Scientist: The target is the flagellar assembly factor FliW from Nautilia: MKFKVKKPIPGFENVEEVELSKVDDTIAVLKDGEGRVLFSLINPFALREYSFDVPSDVKALLNINENSKIEVYNNIVMKEPVTESIVNFKAPFLFNLDNQTCAQVILENETFEKMGEFLN

The starting nanobody, numbered sequentially along its chain, is: DVQLVESGGGLVQPGGSLRLSCAASGDISHILTMGWYRQAPGKQRELVATINALGHTSYADSVKGRFTISRDNAKNTVYLQMNSLRPEDTAVYYCNAVKLRDPRYLVDYWGQGTLVTVSS

The predicted pose of the binder on its target:
């Protein structure tokens, strides 16, 4: 599914449209208009308790209200072994499925965490 | 660079069971998912089950409750336990791996397939 980027993504500020391509229910990739993978993504709610308030500027940019269908994905840097992979809980991507818009937000009280903390 | 070899197919009576194996070798780093697809004569290849790098699984509705996918990380092997087999499960079963490769493309790797025939 393709989404219009409403807030420039750091490092990819020239990318105005992205494709969210789900690999399964937990893992996805974010592609540019040429099919290049910009980020490997993971569903953070599958990993741990995770919640945040959407900043008001992002709510406005994405036209988010209480009835909006929002999906959240976070960058994962895949490493070997997979327990060493790094999940970016500080900067989730929000995808509004109702209007096909997206943005990345920065959360002040979140961190990067190793995947090993979530695997038995 | 990834080689997938399936085994365990054969002829089985309706209601019977089979266990398929898929051994992965070569450069298996950065595999995001592994899974099983099947193709019956004259039909399109369809997804059966997946298991991702985190161990999370997903199933097609037609096999839920009858098939179980699992992985042995020490052997780099993925299994499909097929129970309560039906004639409509007759197909060639293909192992698949989805890998993130440089310079950031998703690549599918496929095995040669193993035939499962369910017939009275």
């Amino acid at each position: 599914m393709k989404f219009k980027v409403k807030k420039p993504i750091p490092g990819f500020e020239n990318v105005e449209e992205v494709e969210l391509s789900k690999v399964d229910d937990t893992i996805a990739v974010l592609k540019d208009g040429e099919g290049r993978v910009l980020f490997s993504l993971i569903n953070p709610f599958a990993l741990r308790e995770y919640s945040f308030d959407v900043p008001s500027d992002v709510k406005a940019l994405l036209n988010i209200n209480e009835n909006s269908k929002i999906e959240v994905y976070n960058n994962i840097v895949m490493k070997e072994p997979v327990t060493e992979s790094i999940v970016n809980f500080k900067a989730p991507f929000l995808f509004n499925l109702d209007n096909q818009t997206c943005a990345q937000v920065i959360l002040e009280n979140e961190t990067f965490e190793k995947m090993g903390e979530f695997l038995n | 660079d990834v080689q997938l070899v399936e085994s365990g197919g054969g002829l089985v009576q309706p209601g019977g069971s089979l266990r398929l194996s898929c051994a992965a070798s070569g450069d298996i780093s950065h595999i995001l998912t592994m899974g099983w697809y099947r193709q019956a004569p004259g039909k399109q290849r369809e997804l059966v089950a997946t298991i991702n790098a985190l161990g999370h699984t997903s199933y097609a509705d037609s096999v839920k409750g009858r098939f179980t996918i699992s992985r042995d990380n020490a052997k780099n092997t993925v299994y499909l336990q097929m129970n309560s087999l039906r004639p409509e499960d007759t197909a060639v079963y293909y192992c698949n791996a989805v890998k993130l490769r440089d310079p950031r493309y998703l690549v599918d790797y496929w095995g040669q397939g193993t035939l499962v025939t369910v017939s009275s």

All structures and outcomes here are computed, so better or worse refers to a prediction and never to a measured affinity.

What does H56R do in the nanobody's CDR2?

Colleague: Predicted affinity is higher, and this variant becomes the parent, the design that new substitutions are made on and compared with. Histidine hydrogen-bonds to target T26, whereas arginine packs against it. That exchange doesn't readily explain the gain.

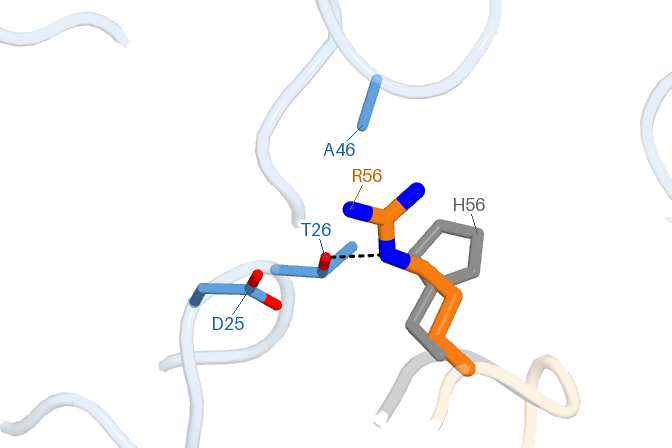
H56R beside target D25, T26 and A46, with the old side chain gray, the new one orange and target residues blue. Only one of the repeated predictions is pictured each time, with dashes for its possible hydrogen bonds; the text follows the consensus of the predictions, so the two can differ.

Scientist: And S29T, in CDR1?

Colleague: Predicted binding is essentially unchanged, so the parent stays. Both small hydroxyl side chains rest against target E80, and threonine's extra methyl group finds no new partner.

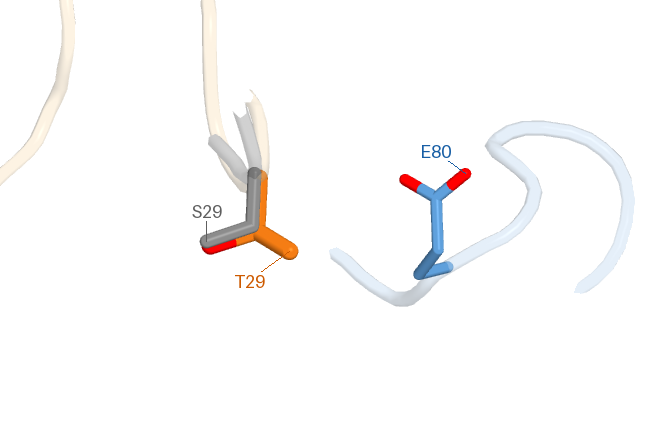
S29T with target E80.

Scientist: What about H30N in CDR1 together with N52T in CDR2?

Colleague: That brings a large predicted loss, and we keep the parent. There, H30 lies against target M78 and makes a backbone hydrogen bond to E80, while N52 hydrogen-bonds to target D24 and packs against D24 and I27. The variant can't be placed reliably, so its contacts are unknown. Either substitution could be responsible.

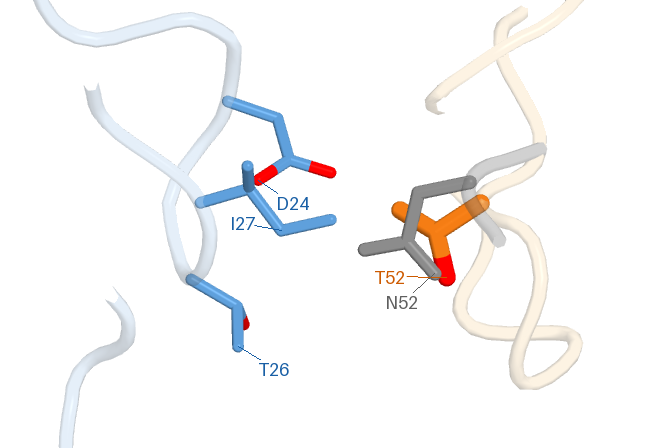
N52T overlaid on the parent's pose, with target D24, T26 and I27.

Scientist: How does L54G in CDR2 fare with Y105H in CDR3?

Colleague: The pair is much less likely to bind, by the model, and is dropped. The parent's L54 sits among target T26, I27, I42, M115 and L119, a mostly hydrophobic patch. Its Y105 packs against target G35 and R36 and hydrogen-bonds to R36. No convincing complex emerges for the variant. Glycine would leave that patch uncovered, a plausible cause, though the histidine may contribute.

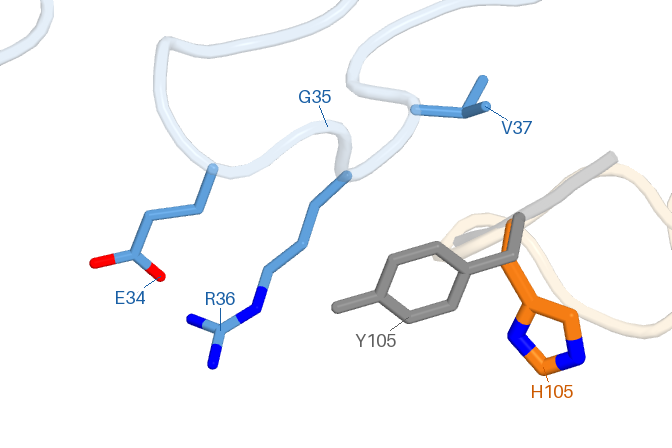
Y105H overlaid on the parent's pose, with target E34, G35, R36 and V37.

Scientist: And L54I with Y105F, at those same positions?

Colleague: Predicted affinity is about the same, and the parent stands. Isoleucine keeps only target I42 and M115 from leucine's partners. Phenylalanine still lies against target G35 and R36, but has no hydroxyl and loses the hydrogen bond. Both sites seem to tolerate some lost contact when the side chains remain similar in bulk and character.

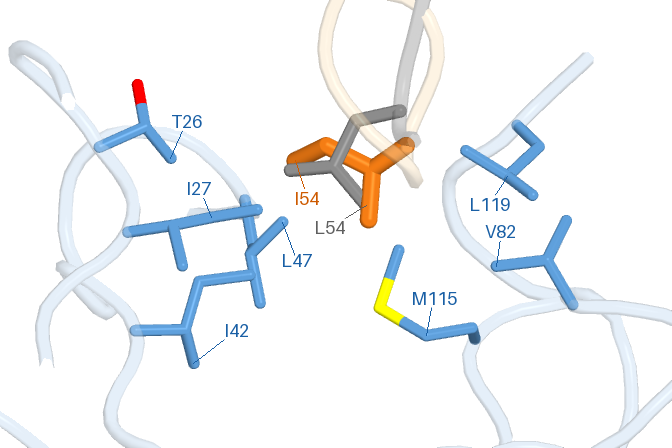
L54I with target T26, I27, I42, L47, V82, M115 and L119.

Scientist: What happens with N52K plus P103Y and L106P in CDR3?

Colleague: Predicted binding is sharply reduced, so none is kept. In the parent, N52 bonds to target D24, P103 only grazes target V37, and L106 packs against target V29. The variant's position on the target is uncertain. Lysine may be too long for its site, and moving a proline could reshape CDR3, but the effects can't be separated.

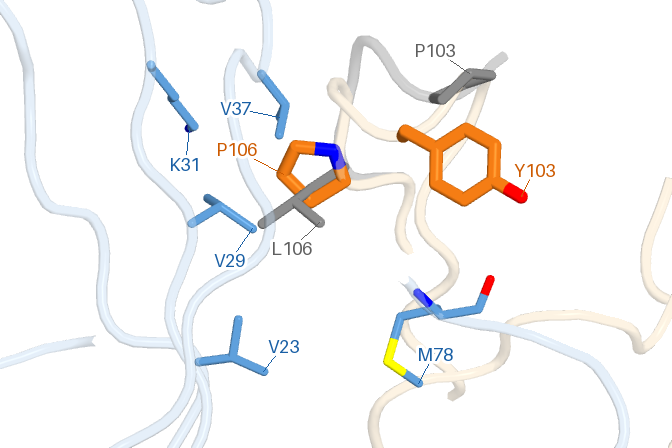
P103Y and L106P overlaid on the parent's pose, with target V23, V29, K31, V37 and M78.

Scientist: What about H30F, L54M and R104K, one in each CDR?

Colleague: Together they give a predicted gain and form the new parent. F30 keeps histidine's contact with target M78 and the backbone bond to E80, and adds packing against K79 and E80. M54 reaches the same residues as leucine. K104 retains the backbone-to-backbone hydrogen bond with target V37, but no longer presses a positive charge against target R36 as arginine does. Elsewhere, binder T33 now meets target D24, and binder V98 meets target V23. Broader aromatic packing and less repulsion could both help, though no single substitution can take the credit.

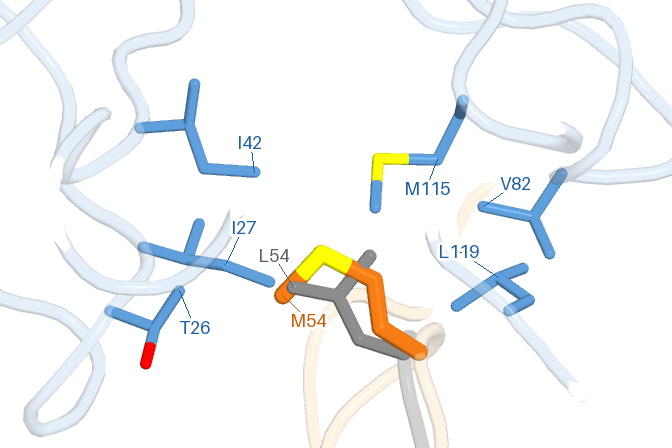
L54M with target T26, I27, I42, V82, M115 and L119.

Scientist: And A53M with S58E, on the CDR2 side?

Colleague: Predicted binding is improved, and both carry forward. Alanine scarcely reaches target I27 and V82, whereas methionine packs against both and against M78. Serine has no consistent partner. Glutamate packs against target D24 and D25 and hydrogen-bonds to the D25 backbone, although this brings negative charges together. Binder M54 trades target I27 for L47, and binder T33 loses target D24. I'd infer that filling the hydrophobic space helps, but glutamate's share is unknown.

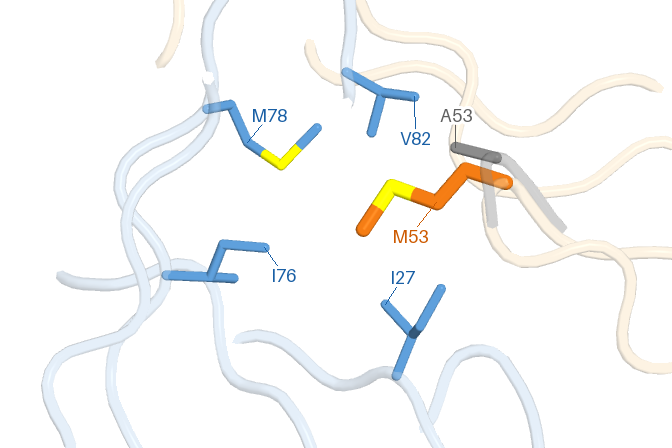
A53M with target I27, I76, M78 and V82.

Scientist: How about T33N in CDR1 and L100R in CDR3?

Colleague: Predicted affinity is far lower, and the parent is retained. Asparagine packs against target V23 just as threonine does. Arginine gives up leucine's contact with target V37 and instead hydrogen-bonds to target S40, while binder Y105 comes away from target G35 and R36. The new bond may be a poor return for CDR3's lost packing, though T33N could also matter.

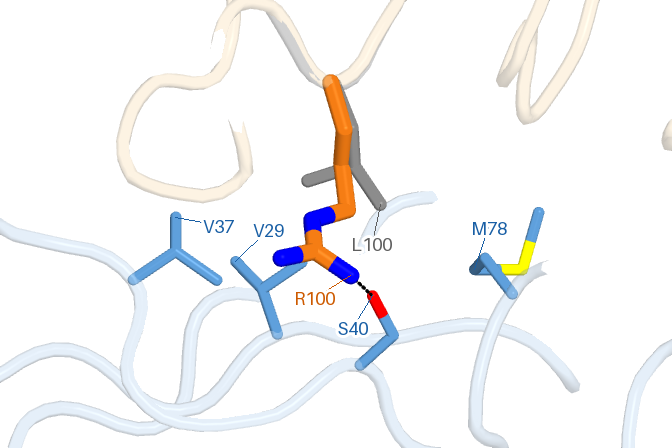
L100R with target V29, V37, S40 and M78.

Scientist: What does P103L do alone?

Colleague: It makes the nanobody more likely to bind, by the model, and joins the parent. Proline has no steady contact here, and leucine only brushes target V37 and M78. Binder E58 even loses its packing against target D24, and binder Y105 loses target G35. The contacts leave the gain unexplained, though removing proline might let the loop settle differently.

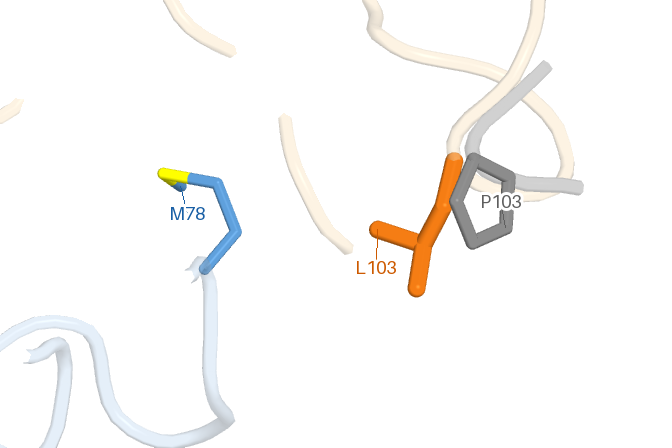
P103L with target M78.

Scientist: And N52D combined with V98Q and L103I in CDR3?

Colleague: The result is a large predicted loss, so all three are discarded. The parent's N52 bonds to target D24, V98 packs against target V23, and L103 lightly touches target V37 and M78. The variant has no dependable placement. Aspartate would face another acid, and glutamine would put a polar group against a valine, so there is more than one suspect.

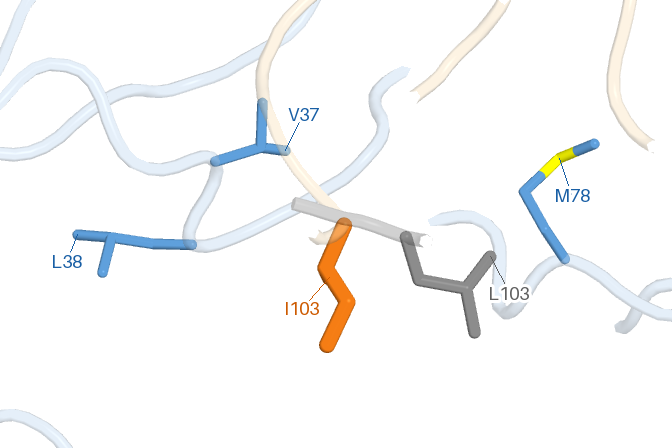
L103I overlaid on the parent's pose, with target V37, L38 and M78.

Scientist: What about N52H by itself?

Colleague: Predicted binding is greatly reduced, and asparagine stays. This single substitution is enough to leave the model unsure where the nanobody sits. Asparagine's compact amide hydrogen-bonds to target D24 while fitting against I27. Histidine can donate a hydrogen bond too, so the site probably demands a particular size and geometry as well.

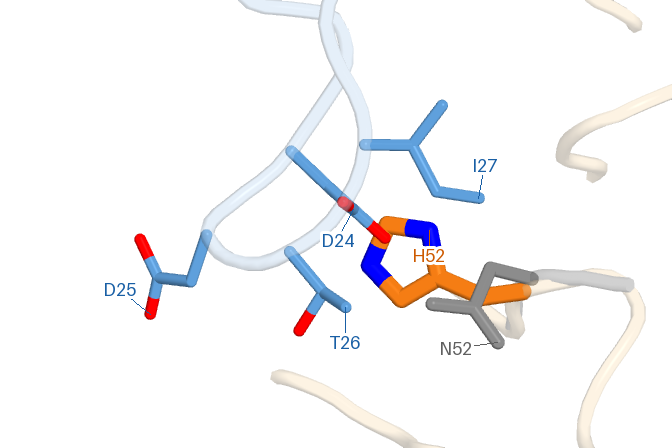
N52H overlaid on the parent's pose, with target D24, D25, T26 and I27.

Scientist: How do S29F and F30V work out in CDR1?

Colleague: Predicted affinity is lower, so the parent remains. Serine only skims target E80, and the new F29 packs against K79 and E80. But V30 keeps just target M78, losing F30's packing on K79 and E80 and its backbone bond to E80. Binder L32 picks up target I27. Shifting the ring one position along apparently doesn't replace what it does at 30.

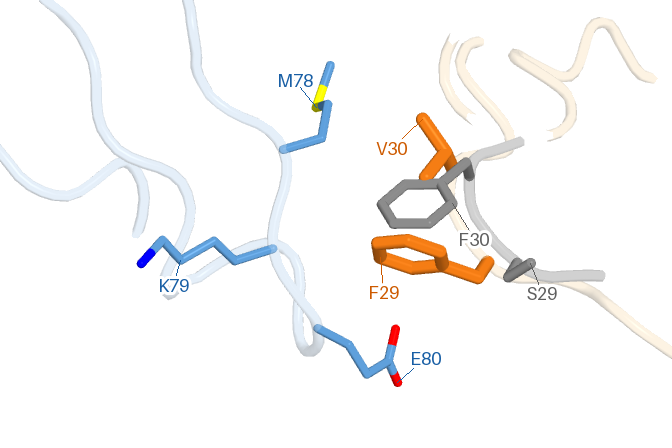
F30V and S29F with target M78, K79 and E80.

Scientist: And S29G with Y105D?

Colleague: That pair is less likely to bind, by the model, and isn't kept. Glycine, like serine, hardly touches target E80. Aspartate loses tyrosine's packing against target R36 and only grazes V37, with no salt bridge despite the opposite charge. Binder M53 gains target M115, and binder M54 exchanges target T26 for F118. Losing the ring is a reasonable explanation, although glycine could also loosen CDR1.

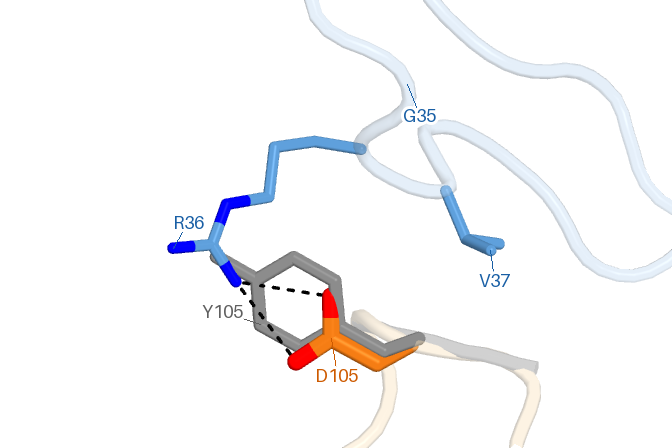
Y105D with target G35, R36 and V37.

Scientist: What about F30N with L32Y, also in CDR1?

Colleague: Predicted affinity falls a long way, and the parent is unchanged. Its F30 covers target M78, K79 and E80, and its L32 packs against target V23. The variant yields no trustworthy arrangement. Asparagine offers less hydrophobic surface and tyrosine may crowd its site, but neither is tested alone.

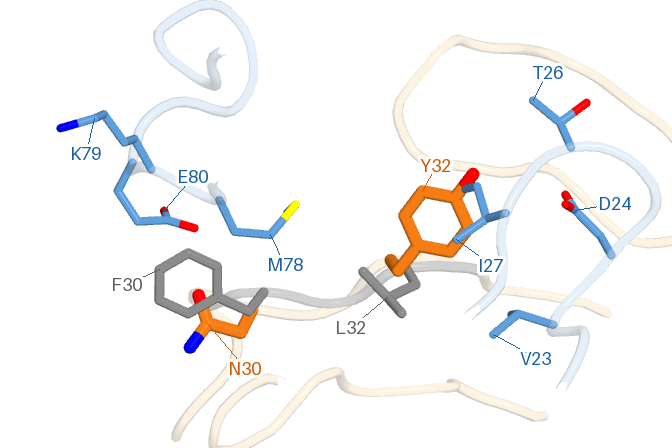
F30N and L32Y overlaid on the parent's pose, with target V23, D24, T26, I27, M78, K79 and E80.

Scientist: And Y105F on its own?

Colleague: There is no appreciable predicted gain or loss, so tyrosine stays. Either ring packs against target R36, which suggests that the hydroxyl is dispensable.

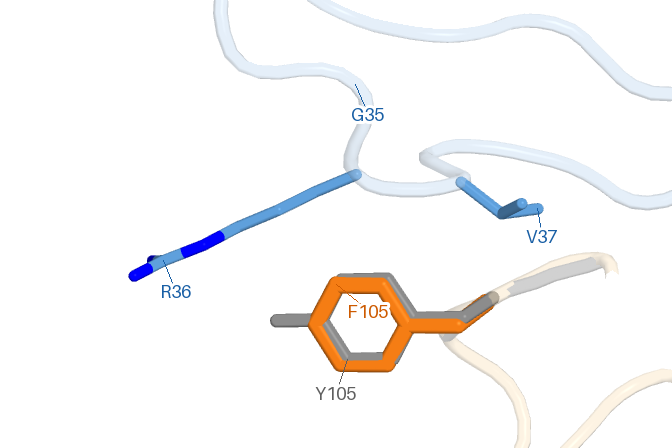
Y105F with target G35, R36 and V37.

Scientist: What does N52D do without other substitutions?

Colleague: It causes a large predicted loss and is set aside. The parent's hydrogen bond to target D24 and packing on I27 give way to an unresolved placement. Aspartate has nearly asparagine's shape, but replaces the donating amide with a negative charge beside an acid. Shape alone therefore seems insufficient.

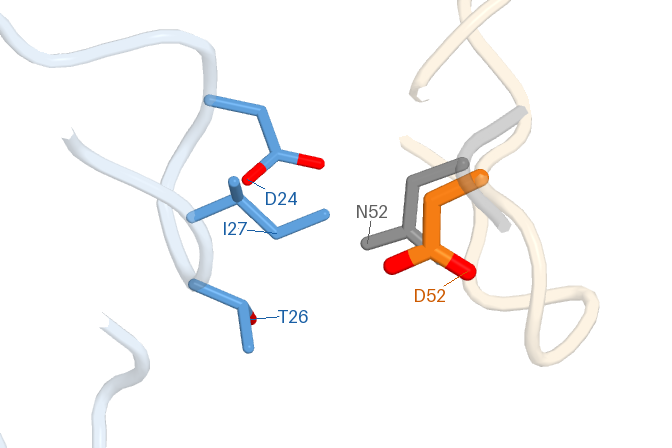
N52D overlaid on the parent's pose, with target D24, T26 and I27.

Scientist: And N52V together with Y105D?

Colleague: Predicted binding is severely reduced, and we stay with the parent. The model can't settle on a complex. Valine's side chain cannot hydrogen-bond to target D24, and aspartate removes the ring that lies against target R36. Y105D gives a milder predicted loss when paired with S29G, which points toward N52V without isolating it.

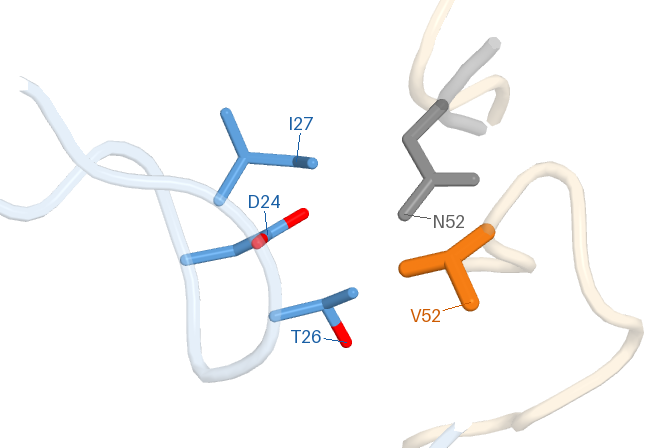
N52V with target D24, T26 and I27.

Scientist: Which design comes out best overall?

Colleague: The parent from the P103L round, which carries H30F, A53M, L54M, H56R, S58E, P103L and R104K. Its predicted affinity is far higher than the starting nanobody's, and its interface is modelled with confidence.

Its sequence is: DVQLVESGGGLVQPGGSLRLSCAASGDISFILTMGWYRQAPGKQRELVATINMMGRTEYADSVKGRFTISRDNAKNTVYLQMNSLRPEDTAVYYCNAVKLRDLKYLVDYWGQGTLVTVSS

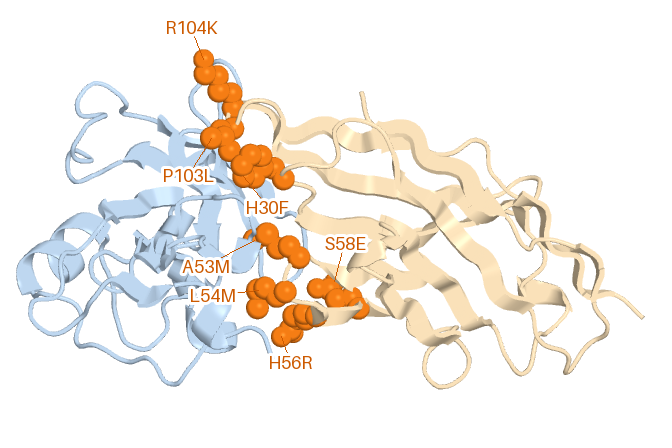
The whole final complex, with the target pale blue, the binder pale orange and side chains that differ from the start as orange spheres.

Scientist: So what does this target want from a binder?

Colleague: Most clearly, the predictions favor asparagine at binder position 52, a compact neutral donor that bonds to target D24 beside I27. Every variant replacing it shows a large predicted loss, including histidine and aspartate alone.

Next to it, they favor sizeable hydrophobic side chains. Binder M53 covers target I27, M78 and V82, while M54 covers target I42, L47, M115 and L119, with leucine or isoleucine also plausible at 54. In the final model, binder R56 hydrogen-bonds to target T26 and binder E58 to the target D25 backbone, though the benefit of that acid is unproven.

In CDR1, they favor phenylalanine at 30 against target M78, K79 and E80, with L32 and T33 against target V23. In CDR3, the favored design has V98, L100 and L106 on target V23, V37 and V29, a backbone bond from K104 to target V37, and an aromatic ring at 105 against target R36. Leucine is preferred to proline at 103.

Beyond leaving 52 alone, the predictions argue against small side chains at 30, glycine at 54, arginine at 100, aspartate at 105 and proline at 106. Those cautions are less certain, because each comes from substitutions made in combination.